Side-chain changes in a minibinder against a thioredoxin-like protein

The target was a thioredoxin-like protein from Bacillales.

Target sequence: MKPIRYMLLGFLAIIIFSGCSKSSKEFIEELKPQHSNYKLHLFYTDGSTPYNEMNEVQVFINSSPVFKDNITEMNGHDYSERLNKKLKKLGITTYPMYVLMNKDGVVYKSPYLSEMKSLIKQELKLN

Starting binder sequence: PEAVAFYDPASDTYFVFLRVGDPDDREIYAVEVPDGDSEEEVLALLDDPEARELYREFVRRLRQ

All structures and changes in binding described here were predicted by computation, and none was measured.

The first mutant changed binder serine 11 to threonine and aspartate 24 to glutamate, and was predicted to be tolerated, with no real gain. Both loop residues kept their chemical character. Thr11 still only grazed target Asn62, while Glu24 kept the backbone hydrogen bond to target Ser80 but no longer lay against target Arg82. The starting sequence remained the working design.

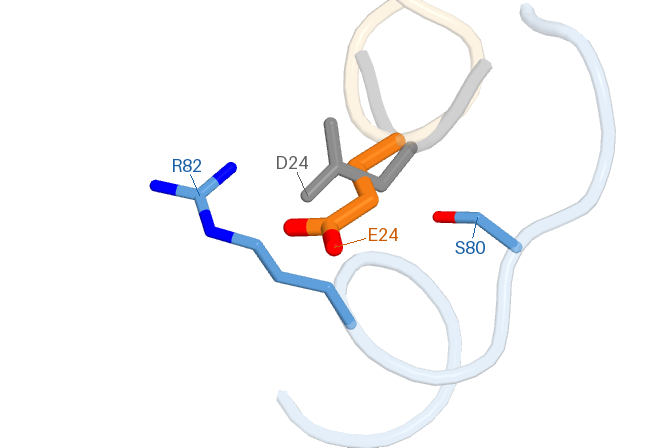
Aspartate 24 to glutamate near target Ser80 and Arg82, with the old side chain gray, the new one orange and target residues blue. In every panel, a dashed line is a polar contact in that particular model; the discussion ignores those that don't recur across predictions.

Changing arginine 19 to glutamine and alanine 30 to valine was predicted to be severely damaging. Val30 gained packing against target Gln58 and Met74 and a backbone hydrogen bond to the latter, but neutral Gln19 could not keep the salt bridge to target Asp78. That loss was a plausible cause, although the changes were not separated.

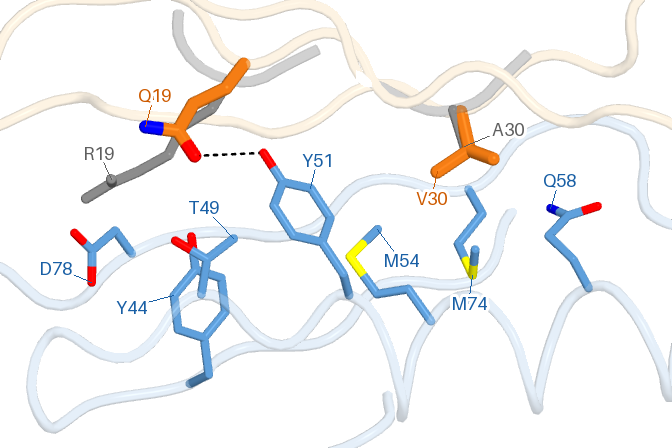
Alanine 30 to valine and arginine 19 to glutamine, with target Tyr51, Gln58, Met74 and Asp78.

With arginine 19 changed to phenylalanine, the binder underperformed greatly in silico. It could not be placed reliably on the target. An aromatic ring cannot replace a charge pair with target Asp78, so this result also suggested a need for positive charge here.

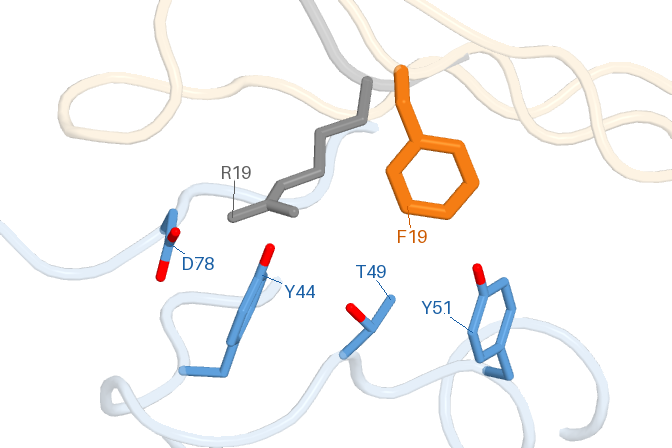
Arginine 19 to phenylalanine, with target Tyr44, Thr49, Tyr51 and Asp78.

Changing phenylalanine 17 to valine made binding far less likely, by the model. The ring had reached from the binder's second strand to Tyr51, Met54, Asn55 and Gln58 on a target helix. No convincing complex emerged with valine, whose short, branched side chain probably could not fill that space.

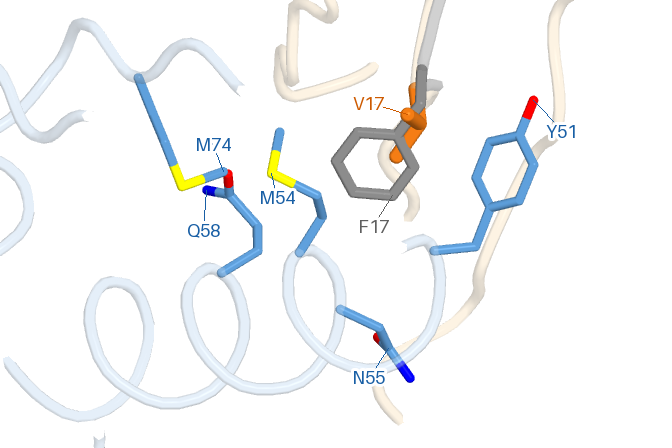
Phenylalanine 17 to valine, with target Tyr51, Met54, Asn55 and Gln58.

The next mutant, glutamate 2 to lysine with phenylalanine 17 to leucine, matched the working design in silico and was not kept. Lys2 lost the hydrogen bond and packing with target Tyr51, but Leu17 still rested against target Tyr51 and Met54. Leucine reaches farther than valine and may have preserved the most useful part of the ring's hydrophobic contact.

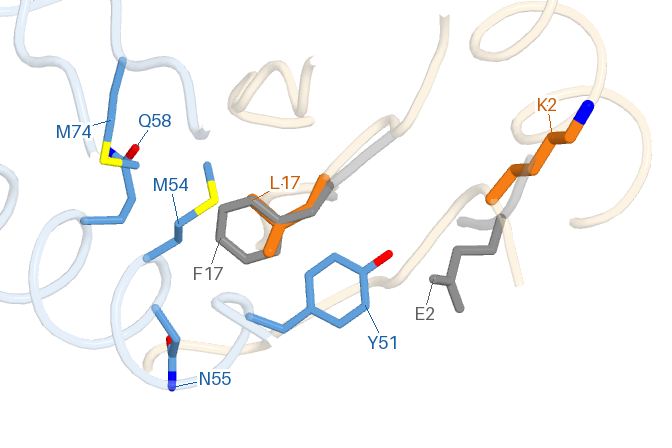
Phenylalanine 17 to leucine and glutamate 2 to lysine, with target Tyr51, Met54, Asn55 and Gln58.

Serine 11 to leucine was predicted to be neutral. The larger side chain settled against target Asn62, which serine had only brushed, but a hydrocarbon probably gained little from meeting a polar amide. Ser11 stayed.

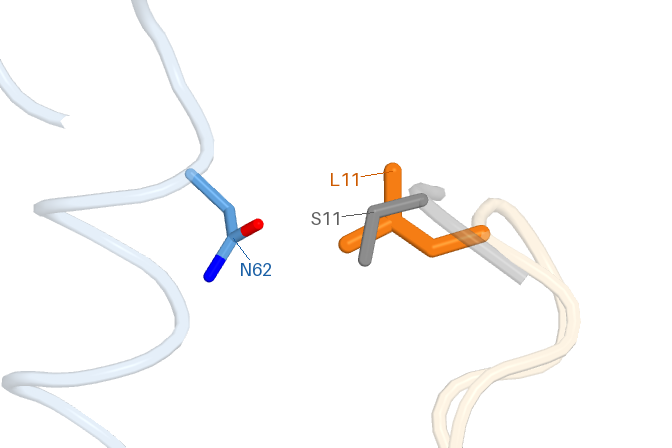
Serine 11 to leucine, beside target Asn62.

A mutant changing alanine 30 to arginine underperformed by a wide margin in silico. Alanine had made only glancing contact with target Met54 and Met74. Arginine lay against target Gln58 and Met74 and formed hydrogen bonds to target Gln58 and the Thr72 backbone. However, binder Phe15, Ile28 and Tyr29 lost their packing with target Val59, Tyr44 and Asn75, respectively. The long side chain seemed to make room for itself at its neighbors' expense.

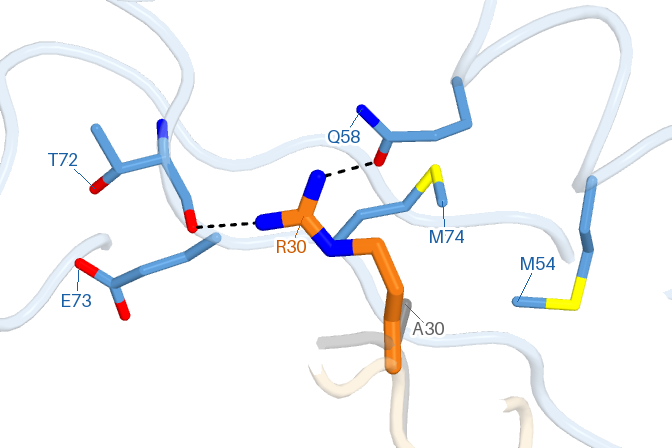
Alanine 30 to arginine, with target Met54, Gln58, Thr72 and Met74.

Phenylalanine 15 to serine, together with proline 34 to glutamate, was predicted to be advantageous, and this mutant became the working design. Ser15 gave up the ring's packing against target Gln58, Val59 and Asn62, while Glu34, in a loop, formed a salt bridge with target Lys68. Binder Glu32, previously that lysine's partner, now lay against target Gln58, and binder Thr13 gained a hydrogen bond to target Asn62. Polar contacts may have suited this largely polar patch better than a bulky ring, but neither change could be credited alone.

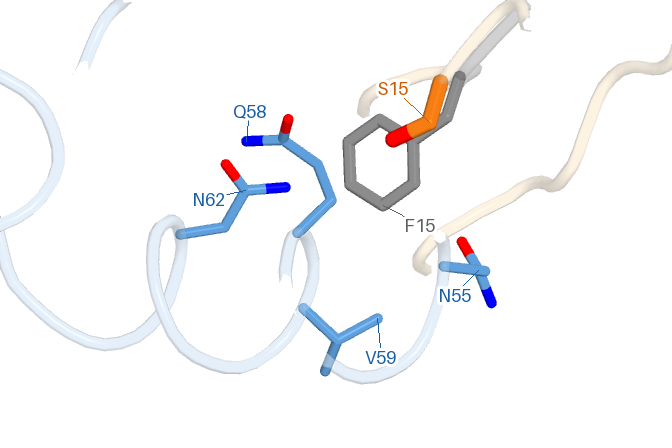
Phenylalanine 15 to serine, with target Asn55, Gln58, Val59 and Asn62.

Changing threonine 13 to serine left the design about as likely to bind, by the model. Ser13 lost the hydrogen bond to target Asn62, but binder Asp8 formed one instead, perhaps compensating. Thr13 was retained.

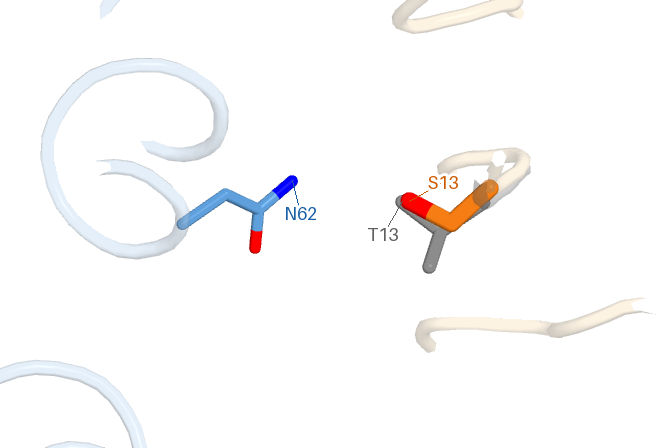
Threonine 13 to serine, beside target Asn62.

Alanine 30 to serine with glutamate 32 to isoleucine was predicted to be tolerated but was not adopted. Ser30, nearly as small as alanine, still fitted against target Met74. Ile32 kept the contact with target Gln58 and gave up a hydrogen bond to target Asn62, suggesting that an acidic side chain was dispensable there.

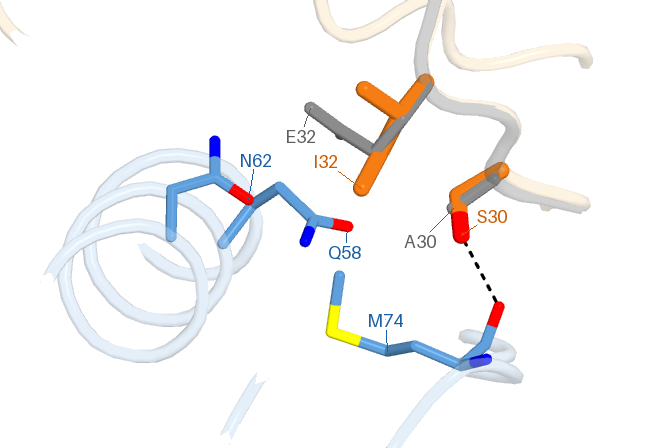
Glutamate 32 to isoleucine and alanine 30 to serine, with target Gln58, Asn62 and Met74.

When phenylalanine 6 was changed to tyrosine and aspartate 24 to tyrosine, the mutant was much less likely to bind, by the model. Phe6 had rested on target Tyr51 and Asn55, and Asp24 had made a backbone hydrogen bond to target Ser80. With no dependable structure for the new complex, contacts could not show which change was responsible.

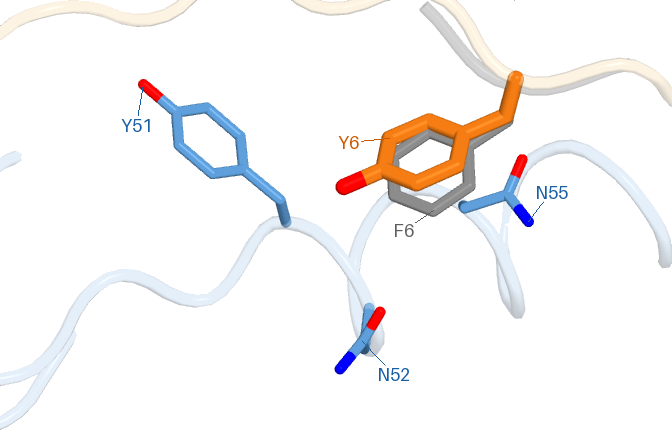
Phenylalanine 6 to tyrosine, overlaid on the working design's pose, with target Tyr51, Asn52 and Asn55.

Glutamate 27 to proline was predicted to be highly damaging. Glu27, in the third strand, had hydrogen-bonded to target Asn75 and lain against target His77, whereas proline scarcely reached target Gly76. The binder shifted, and its Asp24 and Tyr29 lost their contacts with target Ser80 and Asn75. Proline restricts the backbone and lacks an amide hydrogen, so it probably distorted the strand that paired with the target.

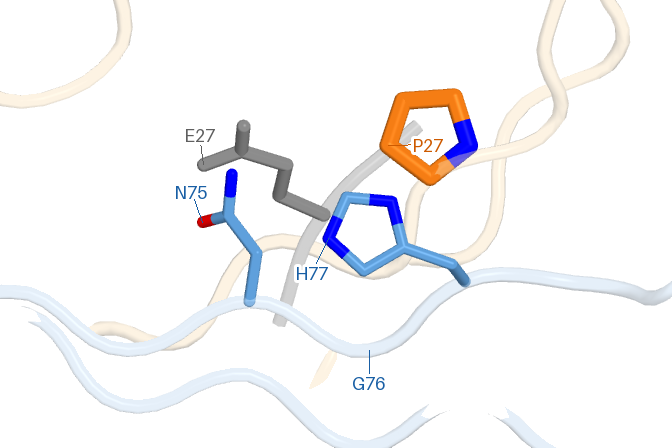
Glutamate 27 to proline, with target Asn75, Gly76 and His77.

Combining isoleucine 28 to glutamate with glutamate 34 to serine gave a mutant that underperformed severely in silico. Its position on the target was left uncertain. Ile28 had nestled among target Tyr44, Tyr51 and Met54 while pairing its backbone with target Gly76, and Glu34 had bridged to target Lys68. Placing a charge in a hydrophobic pocket was probably costly, though removing the salt bridge may also have mattered.

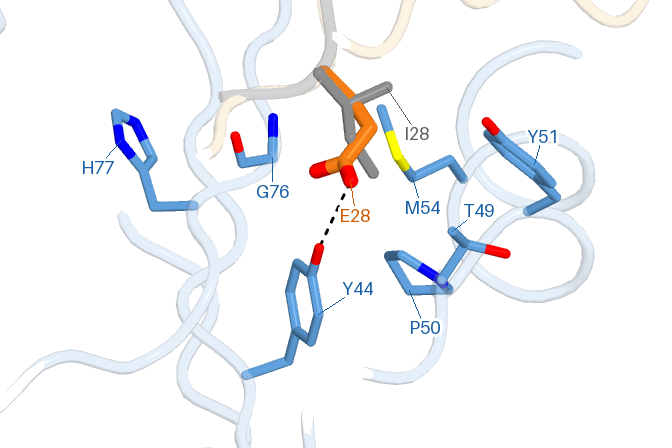
Isoleucine 28 to glutamate, with target Tyr44, Tyr51, Met54 and Gly76.

With glutamate 32 changed to arginine, the mutant outperformed the working design in silico and replaced it. Glutamate had touched target Gln58 and hydrogen-bonded to target Asn62. Arginine kept a bond to Asn62, lay along target Asn62 and Lys68, and added a hydrogen bond to that lysine's backbone. Its length and ability to donate hydrogen bonds probably explained a gain that isoleucine had not offered.

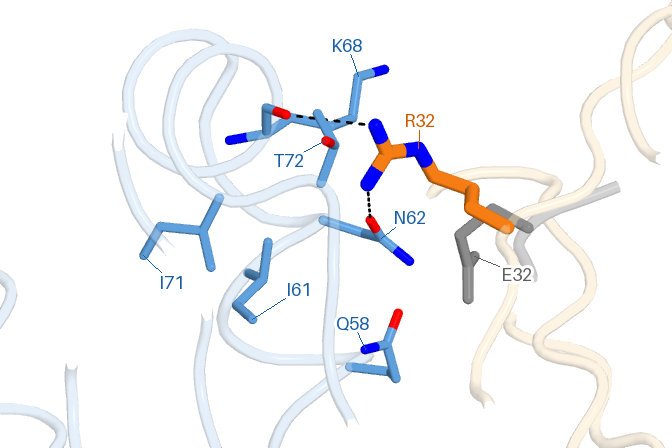
Glutamate 32 to arginine, with target Gln58, Asn62 and Lys68.

Glutamate 27 to isoleucine with tyrosine 29 to histidine was predicted to make little difference, and neither change was kept. Ile27 replaced the hydrogen bond to target Asn75 with packing and stayed against target His77, while His29 largely lost tyrosine's contact with target Asn75. Isoleucine suits strands, which supported the idea that proline had harmed the backbone at position 27.

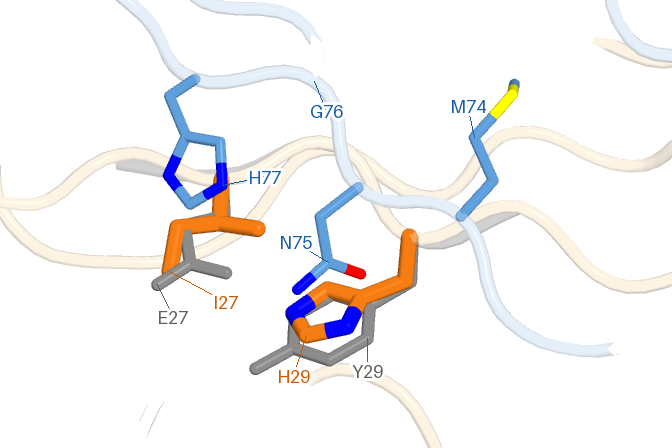
Glutamate 27 to isoleucine and tyrosine 29 to histidine, with target Met74, Asn75, Gly76 and His77.

On its own, phenylalanine 6 to tyrosine performed about as well as the working design in silico and was not carried forward. The ring still met target Tyr51 and Asn55, and a new hydrogen bond to target Asn52 brought no evident benefit. This pointed to binder Tyr24, or the combination, as the earlier problem, although position 32 had changed in between.

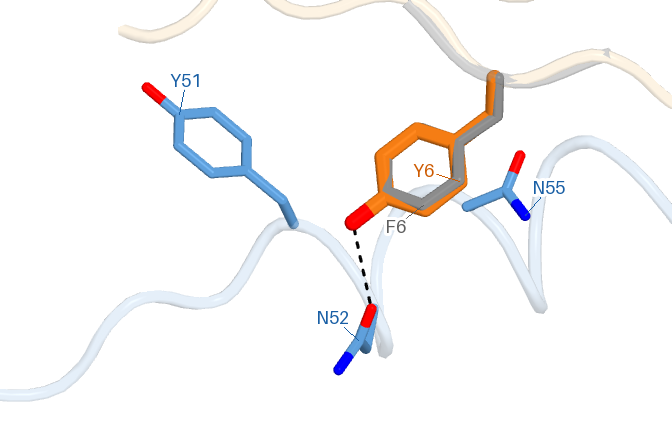
Phenylalanine 6 to tyrosine, with target Tyr51, Asn52 and Asn55.

Changing phenylalanine 6 to leucine and tyrosine 29 to arginine was predicted to be very damaging. Leu6 still contacted target Tyr51 and Asn55, but Arg29 hardly met target Asn75. Farther away, target Lys68 lost its backbone hydrogen bond with binder Arg32 and its salt bridge with binder Glu34. Because His29 had similarly loosened its contact without penalty, the local contacts did not explain the result, though the distant losses may have contributed.

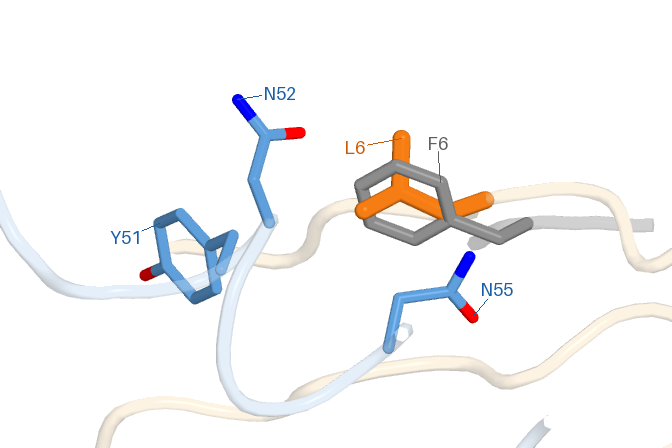
Phenylalanine 6 to leucine, with target Tyr51, Asn52 and Asn55.

The best design overall carried phenylalanine 15 to serine, glutamate 32 to arginine and proline 34 to glutamate. It outperformed the starting binder in silico, and its interface was predicted with confidence.

Final binder sequence: PEAVAFYDPASDTYSVFLRVGDPDDREIYAVRVEDGDSEEEVLALLDDPEARELYREFVRRLRQ

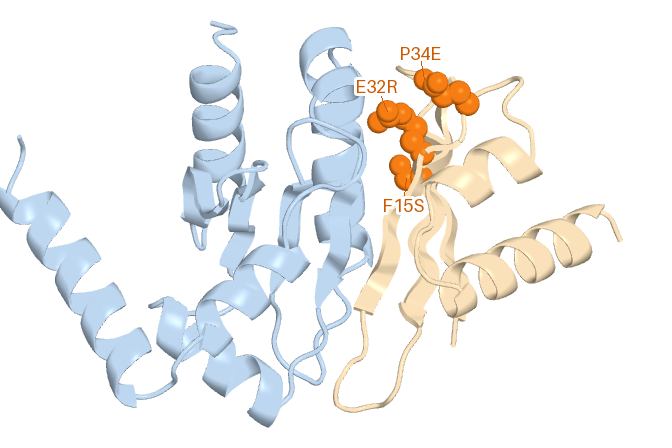
The final complex, with the target pale blue, the binder pale orange and the side chains that differ from the start as orange spheres.

The predictions favored a binder whose third strand and preceding loop paired, backbone to backbone, with target Met74, Gly76 and Asp78. Beside this pairing, they favored hydrophobic side chains around target Tyr51 and Met54: isoleucine at binder position 28, phenylalanine or leucine at 17 and, less certainly, an aromatic ring at 6. Polar contacts flanked this core, with binder Arg19 meeting target Asp78, binder Arg32 reaching target Asn62 and the Lys68 backbone, and binder Glu34, introduced alongside the small Ser15, pairing with that lysine's charge.

Binder positions 2, 11 and 13 accepted the substitutions tried, and position 30 appeared best kept small. The predictions argued against removing Arg19, shortening residue 17 to valine, or placing proline at 27 or arginine at 30. From paired changes, they also cautioned against a charge at 28, tyrosine at 24, and leucine at 6 combined with arginine at 29. Added contacts alone were not enough to improve predicted binding, especially when they displaced existing ones.